Q: What surface does this nanobody cover on its target, a RelE family toxin of a type II toxin-antitoxin system from Eggerthellaceae?

Target: MGFKLQLEKNFVKHYRKLTAVERGMVDDKLRILARDPWHPSLRTKRIQGTGEFEVSVNMDIRMAIVFEGDKLIIMLDIDHHDKLLRRRSSR

Starting binder: QVQLVESGGGLVQAGGSLRLSCAASGFTFPILIVYWYRQAPGKEREWVAAIFWDTGITEYADSVKGRFTISRDNAKNTVYLQMNSLKPEDTAVYYCYVLSRGLYWGQGTQVTVSA

Co-folded model of the target and the binder:
């Protein structure tokens, strides 16, 4: 009936560095993500060359996720777009 | 089993005060941030206040700054929202929201401010 979200160390670390306004936007998107990871507002798409997905918070901030079965999403990382893709796609 | 129990809501006249509590239990990982959110009838849930558990740093929405104070008691794993100078537009269900290794919402407590 939805997904449980599990936050990894890098996600928490980078989330704490966001501004209060940015964290509020992230928290709104996390609520949507837990109910429907394919909701249009999330713009969820695969990160090329990986088993991971990119989720949009706003025009700049992105989250990296992976699905663990059909009930759990692992929140791997969050950052501004270019930094996030550099860390996730260069592997 | 993680539990969040909000309390302290009720009916109060404009200009009055209420203190909300959110008691957290069953966490096996450290609590990192605790928030208060509220949702008025027919409106989207909105952020009210936040406290970082380790530092005690607090943040507030502009609509409540100077009137509301978030605080914590580490020994009791409890977060408080002191609400002063209440206005009818503060009427809402107030939710505590805890960020730890996962994301946890309380059931909410009703606050009603009469004119």
């Amino acid at each position: 009936m939805g997904f449980k979200l599990q936050l990894e160390k890098n996600f928490v670390k980078h989330y704490r560095k966001l501004t209060a306004v940015e964290r509020g936007m992230v928290d709104d998107k996390l609520r949507i993500l837990a109910r429907d990871p394919w909701h249009p507002s999330l713009r969820t798409k695969r990160i090329q060359g990986t088993g991971e997905f990119e989720v949009s918070v706003n025009m700049d901030i992105r989250m990296a996720i992976v699905f663990e079965g059909d009930k759990l999403i692992i929140m791997l990382d969050i950052d501004h777009h270019d930094k996030l893709l550099r860390r996730r796609s260069s592997r | 089993q993680v539990q969040l129990v909000e309390s302290g809501g009720g009916l109060v006249q404009a200009g009055g005060s209420l203190r909300l509590s959110c008691a957290a239990s069953g966490f096996t990982f450290p609590i990192l941030i605790v928030y208060w959110y509220r949702q008025a009838p027919g409106k989207e849930r909105e952020w009210v206040a936040a406290i970082f558990w380790d530092t005690g740093i607090t943040e507030y929405a502009d609509s409540v700054k100077g009137r509301f104070t978030i605080s914590r008691d580490n020994a009791k794993n409890t977060v408080y929202l002191q609400m002063n100078s209440l206005k009818p537009e503060d009427t809402a269900v107030y939710y505590c929201y805890v960020l730890s290794r996962g994301l946890y919402w309380g059931q909410g407590t009703q606050v009603t401010v009469s004119a």

A: A mostly helical patch, with hydrophobic V12 and Y15, charged R16, R23 and D27, and L7 on an adjoining strand. Numbering is sequential along each chain, not an antibody scheme. Every structure and binding effect here is computed, not measured.

Q: The starting binder is the current lead. Its CDR2 F52 rests on target R16 and R23, and its CDR3 L103 on target L5 and L30. What would you anticipate from F52→H and L103→R?

A: A predicted decline, with no reliable placement on the target. Putting a charge against two leucines is a plausible cost.

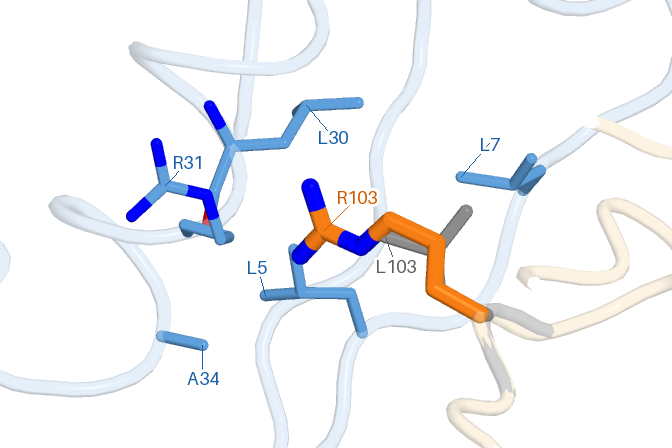
L103→R overlaid on the earlier pose near target L5, L7 and L30, with the old side chain gray, the new one orange and target residues blue. Dashes in these pictures mark polar contacts in a single prediction; only those that persist from model to model count as bonds in the text.

Q: Binder E59 touches target A20 and pairs with R23, L99 lies on target L7 and Y15, and S100 grazes L7. Which way do E59→D, L99→S and S100→T shift affinity?

A: Downward, in the prediction, and the pose is uncertain. Aspartate may fall short of R23, while serine gives up hydrophobic bulk.

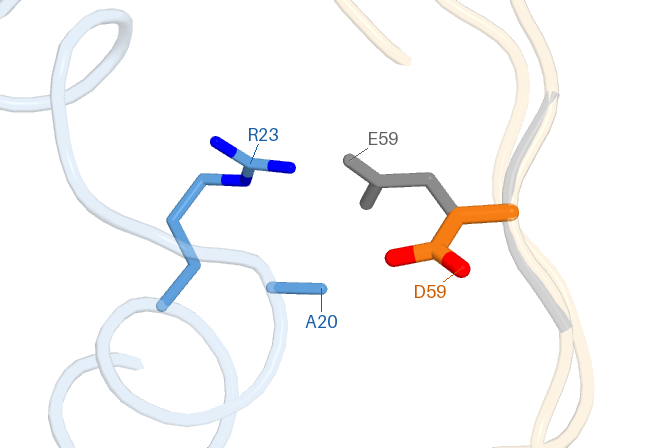
E59→D overlaid on the earlier pose beside target A20 and R23.

Q: In CDR1, Y35 hydrogen-bonds to target Y15 and D27. CDR3's R101 touches target Q6 and bonds backbone to backbone with L7. What are Y35→N and R101→Y likely to do?

A: Likely enhance binding, so this becomes the current lead. N35 makes no steady contact, but binder Y97 gains a hydrogen bond to target D27. Y101 keeps the backbone bond and lies against target K9 and V12, where a ring may fit better than a positive charge.

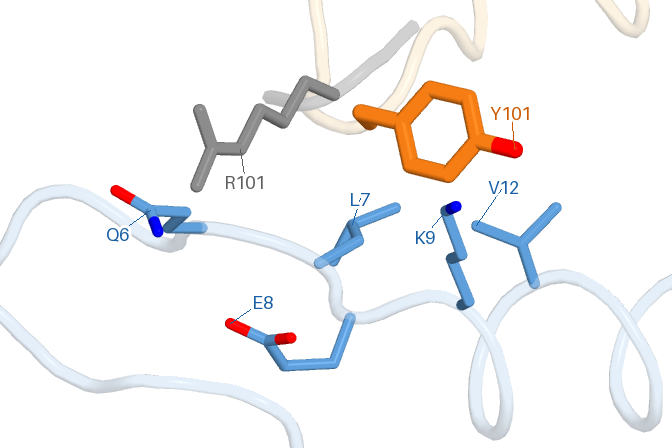
R101→Y with target Q6, L7, K9 and V12.

Q: Binder L32, in CDR1, covers target V12, and F52 meets target R16 and R23. Is binding tighter with L32→A and F52→Y?

A: No, it is predicted to be far weaker, with no convincing pose. Alanine may leave V12 exposed, and the added hydroxyl may not fit.

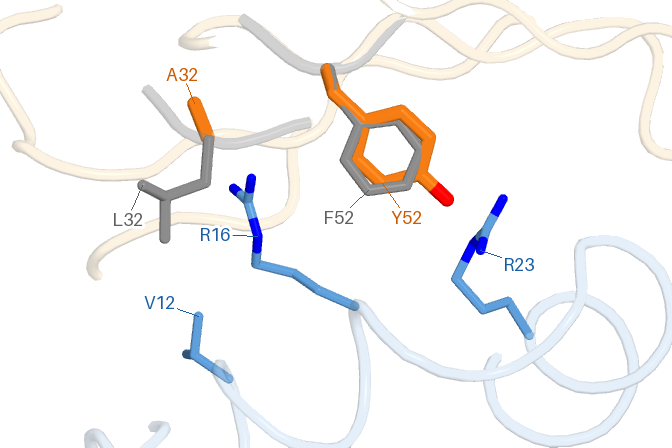
F52→Y and L32→A overlaid on the earlier pose with target V12, R16 and R23.

Q: Near F52 and its arginine contacts, binder D54 forms a salt bridge with target R16, while T55 has no steady partner. Do F52→D, D54→E and T55→G make a better or worse binder?

A: A worse one, as modeled, without a settled pose. Extra negative charge seems insufficient, perhaps because the loop's shape also matters.

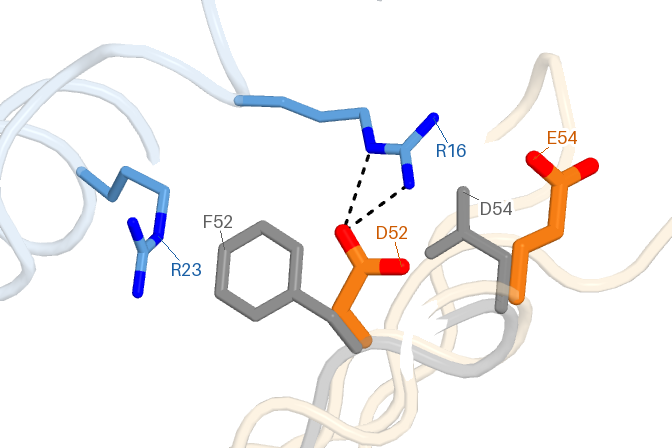
F52→D and D54→E with target R16 and R23.

Q: With F52 and D54 still meeting target R16, and binder G102 brushing target L5 and L7, what do you expect from F52→P, D54→E and G102→R?

A: A steep predicted decline, and no dependable pose. Proline could distort CDR2, and arginine could crowd the target's strand.

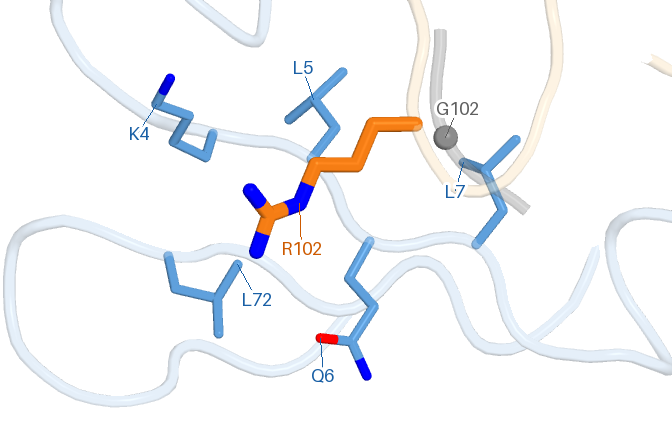
G102→R near target L5, Q6 and L7.

Q: Binder L32 sits on target V12, and L99 on target L7 and Y15. Where do L32→H and L99→F take affinity?

A: Down, by prediction. H32 keeps V12, F99 adds target L30 and binder I33 reaches target R16, but binder Y101 loses V12. That loss or histidine's polarity might matter, though the contacts give no clear explanation.

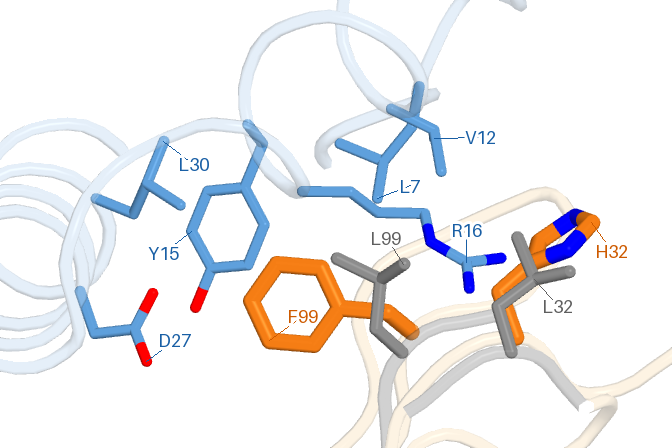
L99→F and L32→H with target L7, V12, Y15 and L30.

Q: Binder D54 and E59 pair with target R16 and R23, and L103 nestles against target L5, L7 and L30. What are D54→F, E59→D and L103→F likely to do?

A: Likely diminish binding sharply; no credible complex emerges. One salt bridge loses its acid and the other gets a shorter one, which probably contributes.

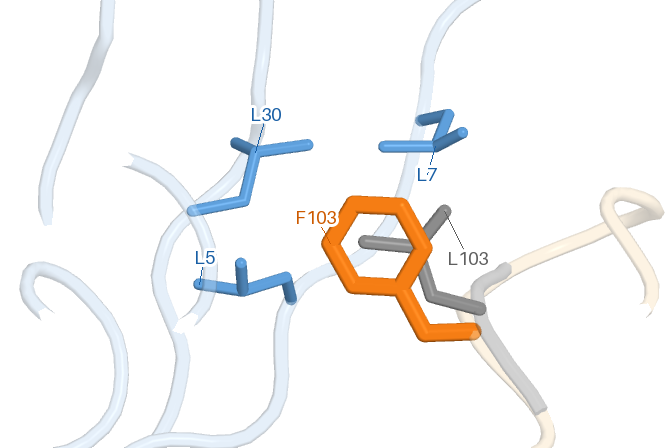
L103→F overlaid on the earlier pose among target L5, L7 and L30.

Q: Would L32→R and F52→I, replacing the contacts with target V12 and the two arginines, tighten binding?

A: No, predicted binding is much weaker and the placement unresolved. Another arginine may be unwelcome near target K9 and R16.

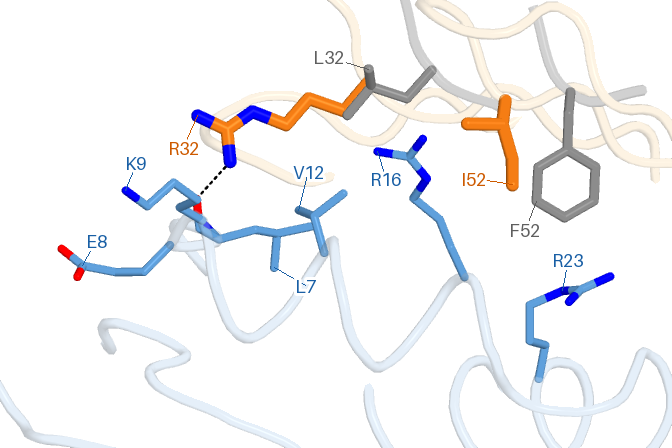
L32→R and F52→I with target K9, V12, R16 and R23.

Q: F52 leans on target R16 and R23, while CDR2 neighbors W53 and I57 make no steady contact. Better or worse with F52→Q, W53→V and I57→S?

A: Better, as computed, and this is now the current lead. Q52 hydrogen-bonds to both the side chain and backbone of R16, which an amide can do and a phenyl ring cannot. V53 and S57 make no lasting contact, but could help indirectly.

Binder L32 moves from target V12 to R16, and I33 gains both arginines. In the framework, Y37 loses its bond to target D27, and R45 leaves the like-charged target R31.

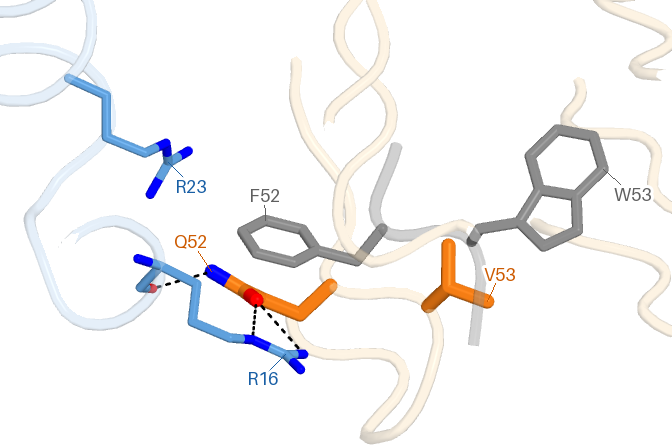
F52→Q and W53→V with target R16 and R23.

Q: Binder L32 now touches target R16, Y97 contacts and hydrogen-bonds to target D27, and L99 meets target Y15 and R16. What do you anticipate from L32→F, Y97→S and L99→Y?

A: A large predicted decline, with no trustworthy pose. Serine is probably too short for D27, and two new rings may crowd the helix.

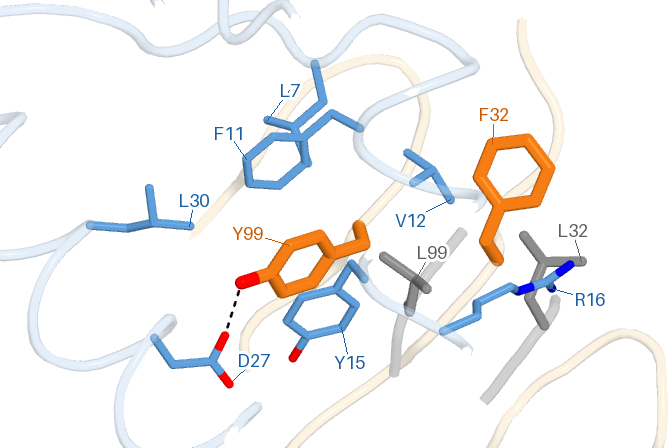
L99→Y and L32→F with target V12, Y15, R16 and D27.

Q: Binder D54 pairs with target R16, and Y101 covers target V12. Which way does affinity go with D54→W and Y101→F?

A: Sharply downward in the model, which finds no firm placement. Losing the salt bridge seems the likelier cause, but the missing hydroxyl could also count.

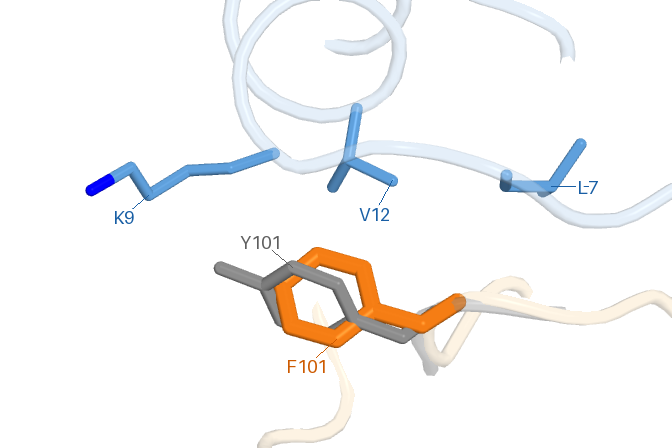
Y101→F overlaid on the earlier pose near target L7, K9 and V12.

Q: Binder S57 has no steady contact, and Y101 rests on target V12. What are S57→T and Y101→R likely to do?

A: Likely weaken binding greatly. T57 finds no partner, and R101 trades V12 for target Q6 and the L7 backbone. Binder Y37 regains target D27, but L32 loses target R16, I33 loses R23, E59 loses its bond to the A20 backbone, and binder R45 nears target R31 again. The arginine probably shifts the whole fit, though it is not changed alone.

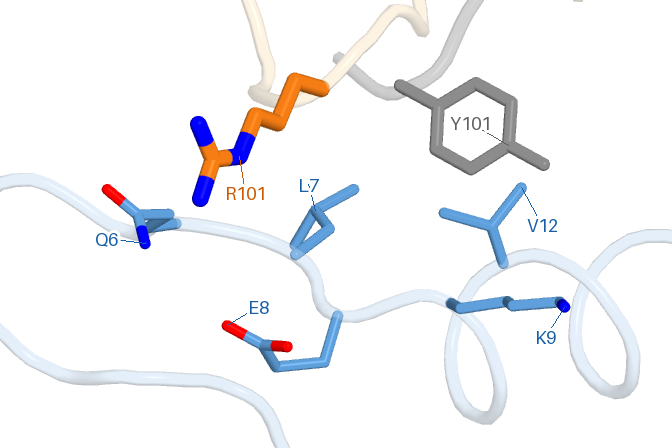
Y101→R with target Q6, L7 and V12.

Q: In CDR3, Y97 bonds to target D27 and L99 contacts target Y15 and R16. Is binding tighter with Y97→Q and L99→F?

A: Yes, it is predicted to be tighter, making this the current lead. Q97 keeps the hydrogen bond with less bulk, and F99 spans target L7, V12 and Y15. Binder R45 gains a salt bridge with target D28, and L103 touches D27. Since L99→F also appears in a losing candidate, its value may depend on its neighbors.

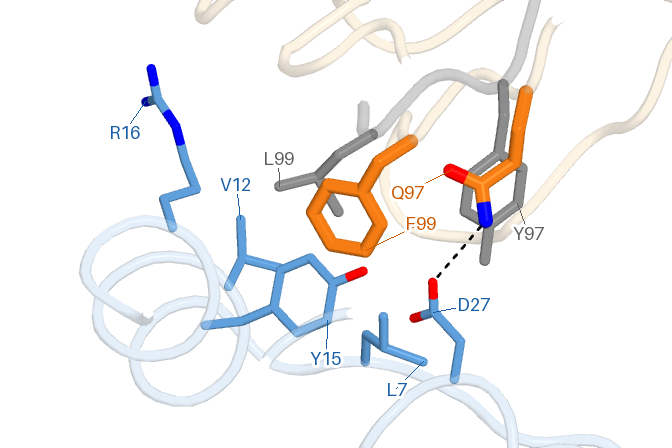
L99→F and Y97→Q with target L7, V12, Y15 and D27.

Q: Binder I33 touches target Y15, R16 and R23, and Q97 bonds to target D27. Better or worse with I33→S and Q97→Y?

A: Far worse by prediction, with the pose in doubt. Serine likely leaves a central gap, and tyrosine may fit poorly alongside binder F99.

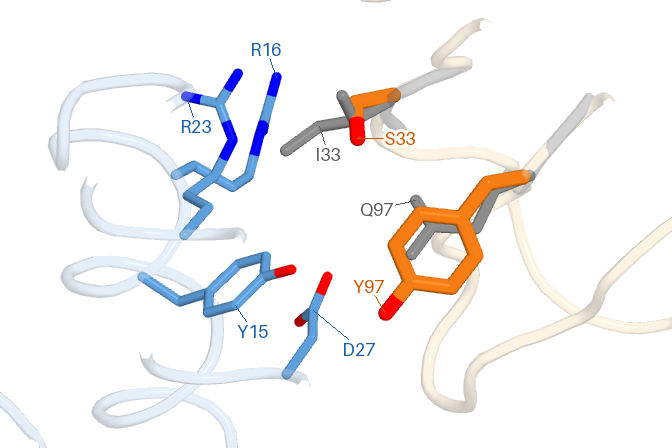
I33→S and Q97→Y overlaid on the earlier pose with target Y15, R16, R23 and D27.

Q: Binder F99 covers target L7, V12 and Y15, Y101 shares V12, and L103 touches target D27. What would you expect from F99→L, Y101→R and L103→I?

A: A major predicted decline, and no clear docking position. Removing both rings probably uncovers the hydrophobic patch.

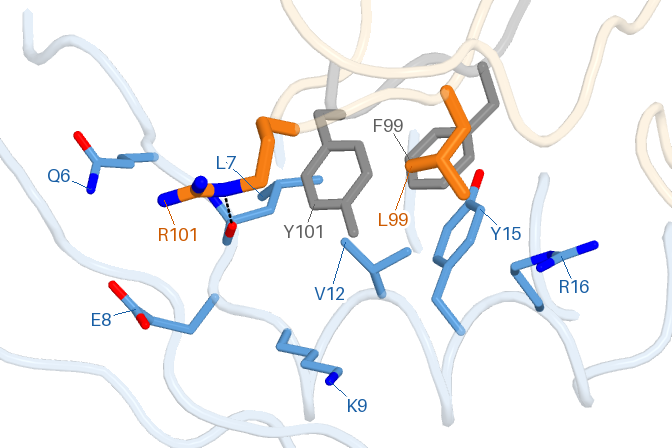
F99→L and Y101→R with target L7, V12 and Y15.

Q: F99 occupies that patch, and binder G102 skims target L7. How do F99→Y and G102→P shift affinity?

A: Far downward, as modeled, leaving the arrangement uncertain. Burying a hydroxyl may be costly, and proline may stiffen CDR3 into an unsuitable shape.

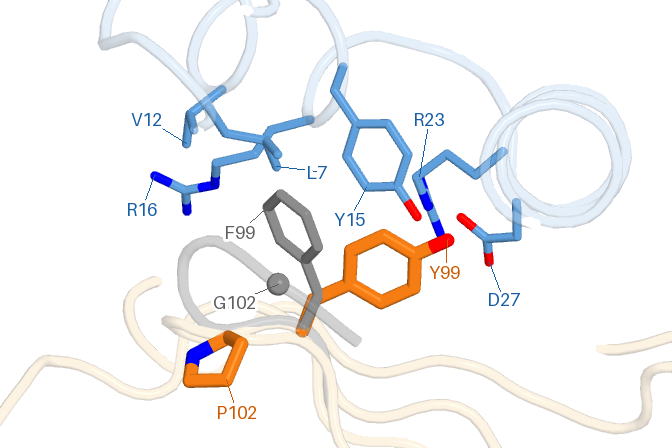
F99→Y and G102→P overlaid on the earlier pose near target L7, V12 and Y15.

Q: Binder L32 meets target R16, and Y101 meets target V12. What are L32→W and Y101→F likely to do?

A: Likely diminish binding severely, with no persuasive pose. Tryptophan may be too large, though Y101→F is shared with another losing candidate.

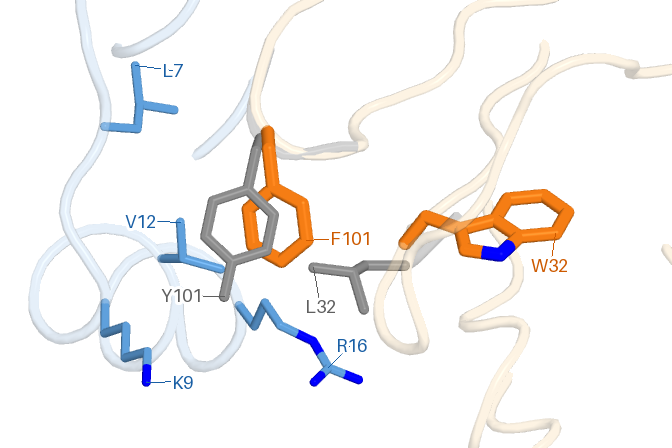
Y101→F and L32→W overlaid on the earlier pose with target K9, V12 and R16.

Q: Binder I33 and F99 share target Y15, with I33 also on the arginines and F99 on L7 and V12. Do I33→F and F99→M tighten binding?

A: No, it is expected to be much weaker, and the model cannot place it reliably. Moving the ring between positions may crowd one site and underfill the other.

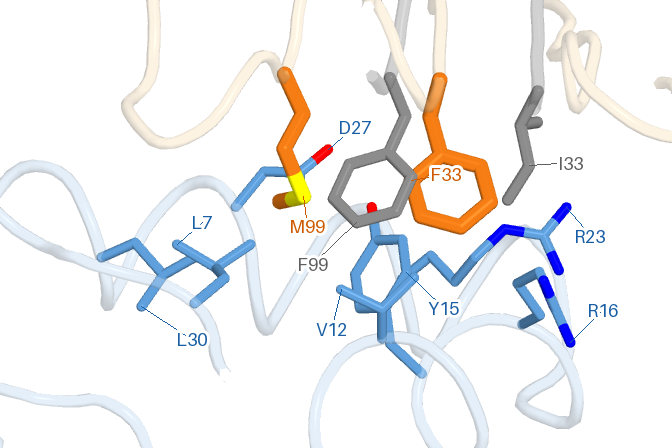
F99→M and I33→F with target L7, V12, Y15, R16 and R23.

Q: Which design is best overall?

A: The one carrying Y35→N, F52→Q, W53→V, I57→S, Y97→Q, L99→F and R101→Y. It is predicted to bind far better than the starting binder, with a moderately confident interface.

Final binder: QVQLVESGGGLVQAGGSLRLSCAASGFTFPILIVNWYRQAPGKEREWVAAIQVDTGSTEYADSVKGRFTISRDNAKNTVYLQMNSLKPEDTAVYYCQVFSYGLYWGQGTQVTVSA

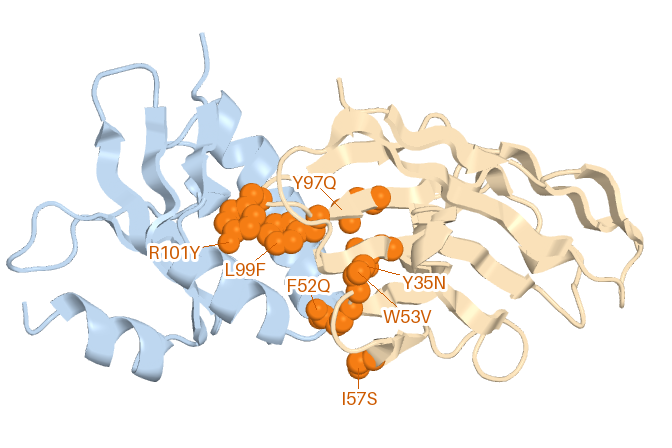
The whole final complex, target pale blue and binder pale orange, with side chains that differ from the start as orange spheres.

Q: What does this target want from a binder?

A: The predictions favor rings at binder positions 99 and 101, phenylalanine and tyrosine, over the target's L7, V12 and Y15 patch. They favor medium aliphatic side chains at 32 and 33 against target Y15, R16 and R23, and leucine at 103. Around these, polar partners match the target's charges: Q52 and D54 for R16, E59 for R23, Q97 for D27 and R45 for D28.

They disfavor arginine at 32 and 101 through 103, resizing 32 or 33, altering the two acids, and proline at 52 or 102. Because every candidate combines edits, these preferences remain inferences about individual positions.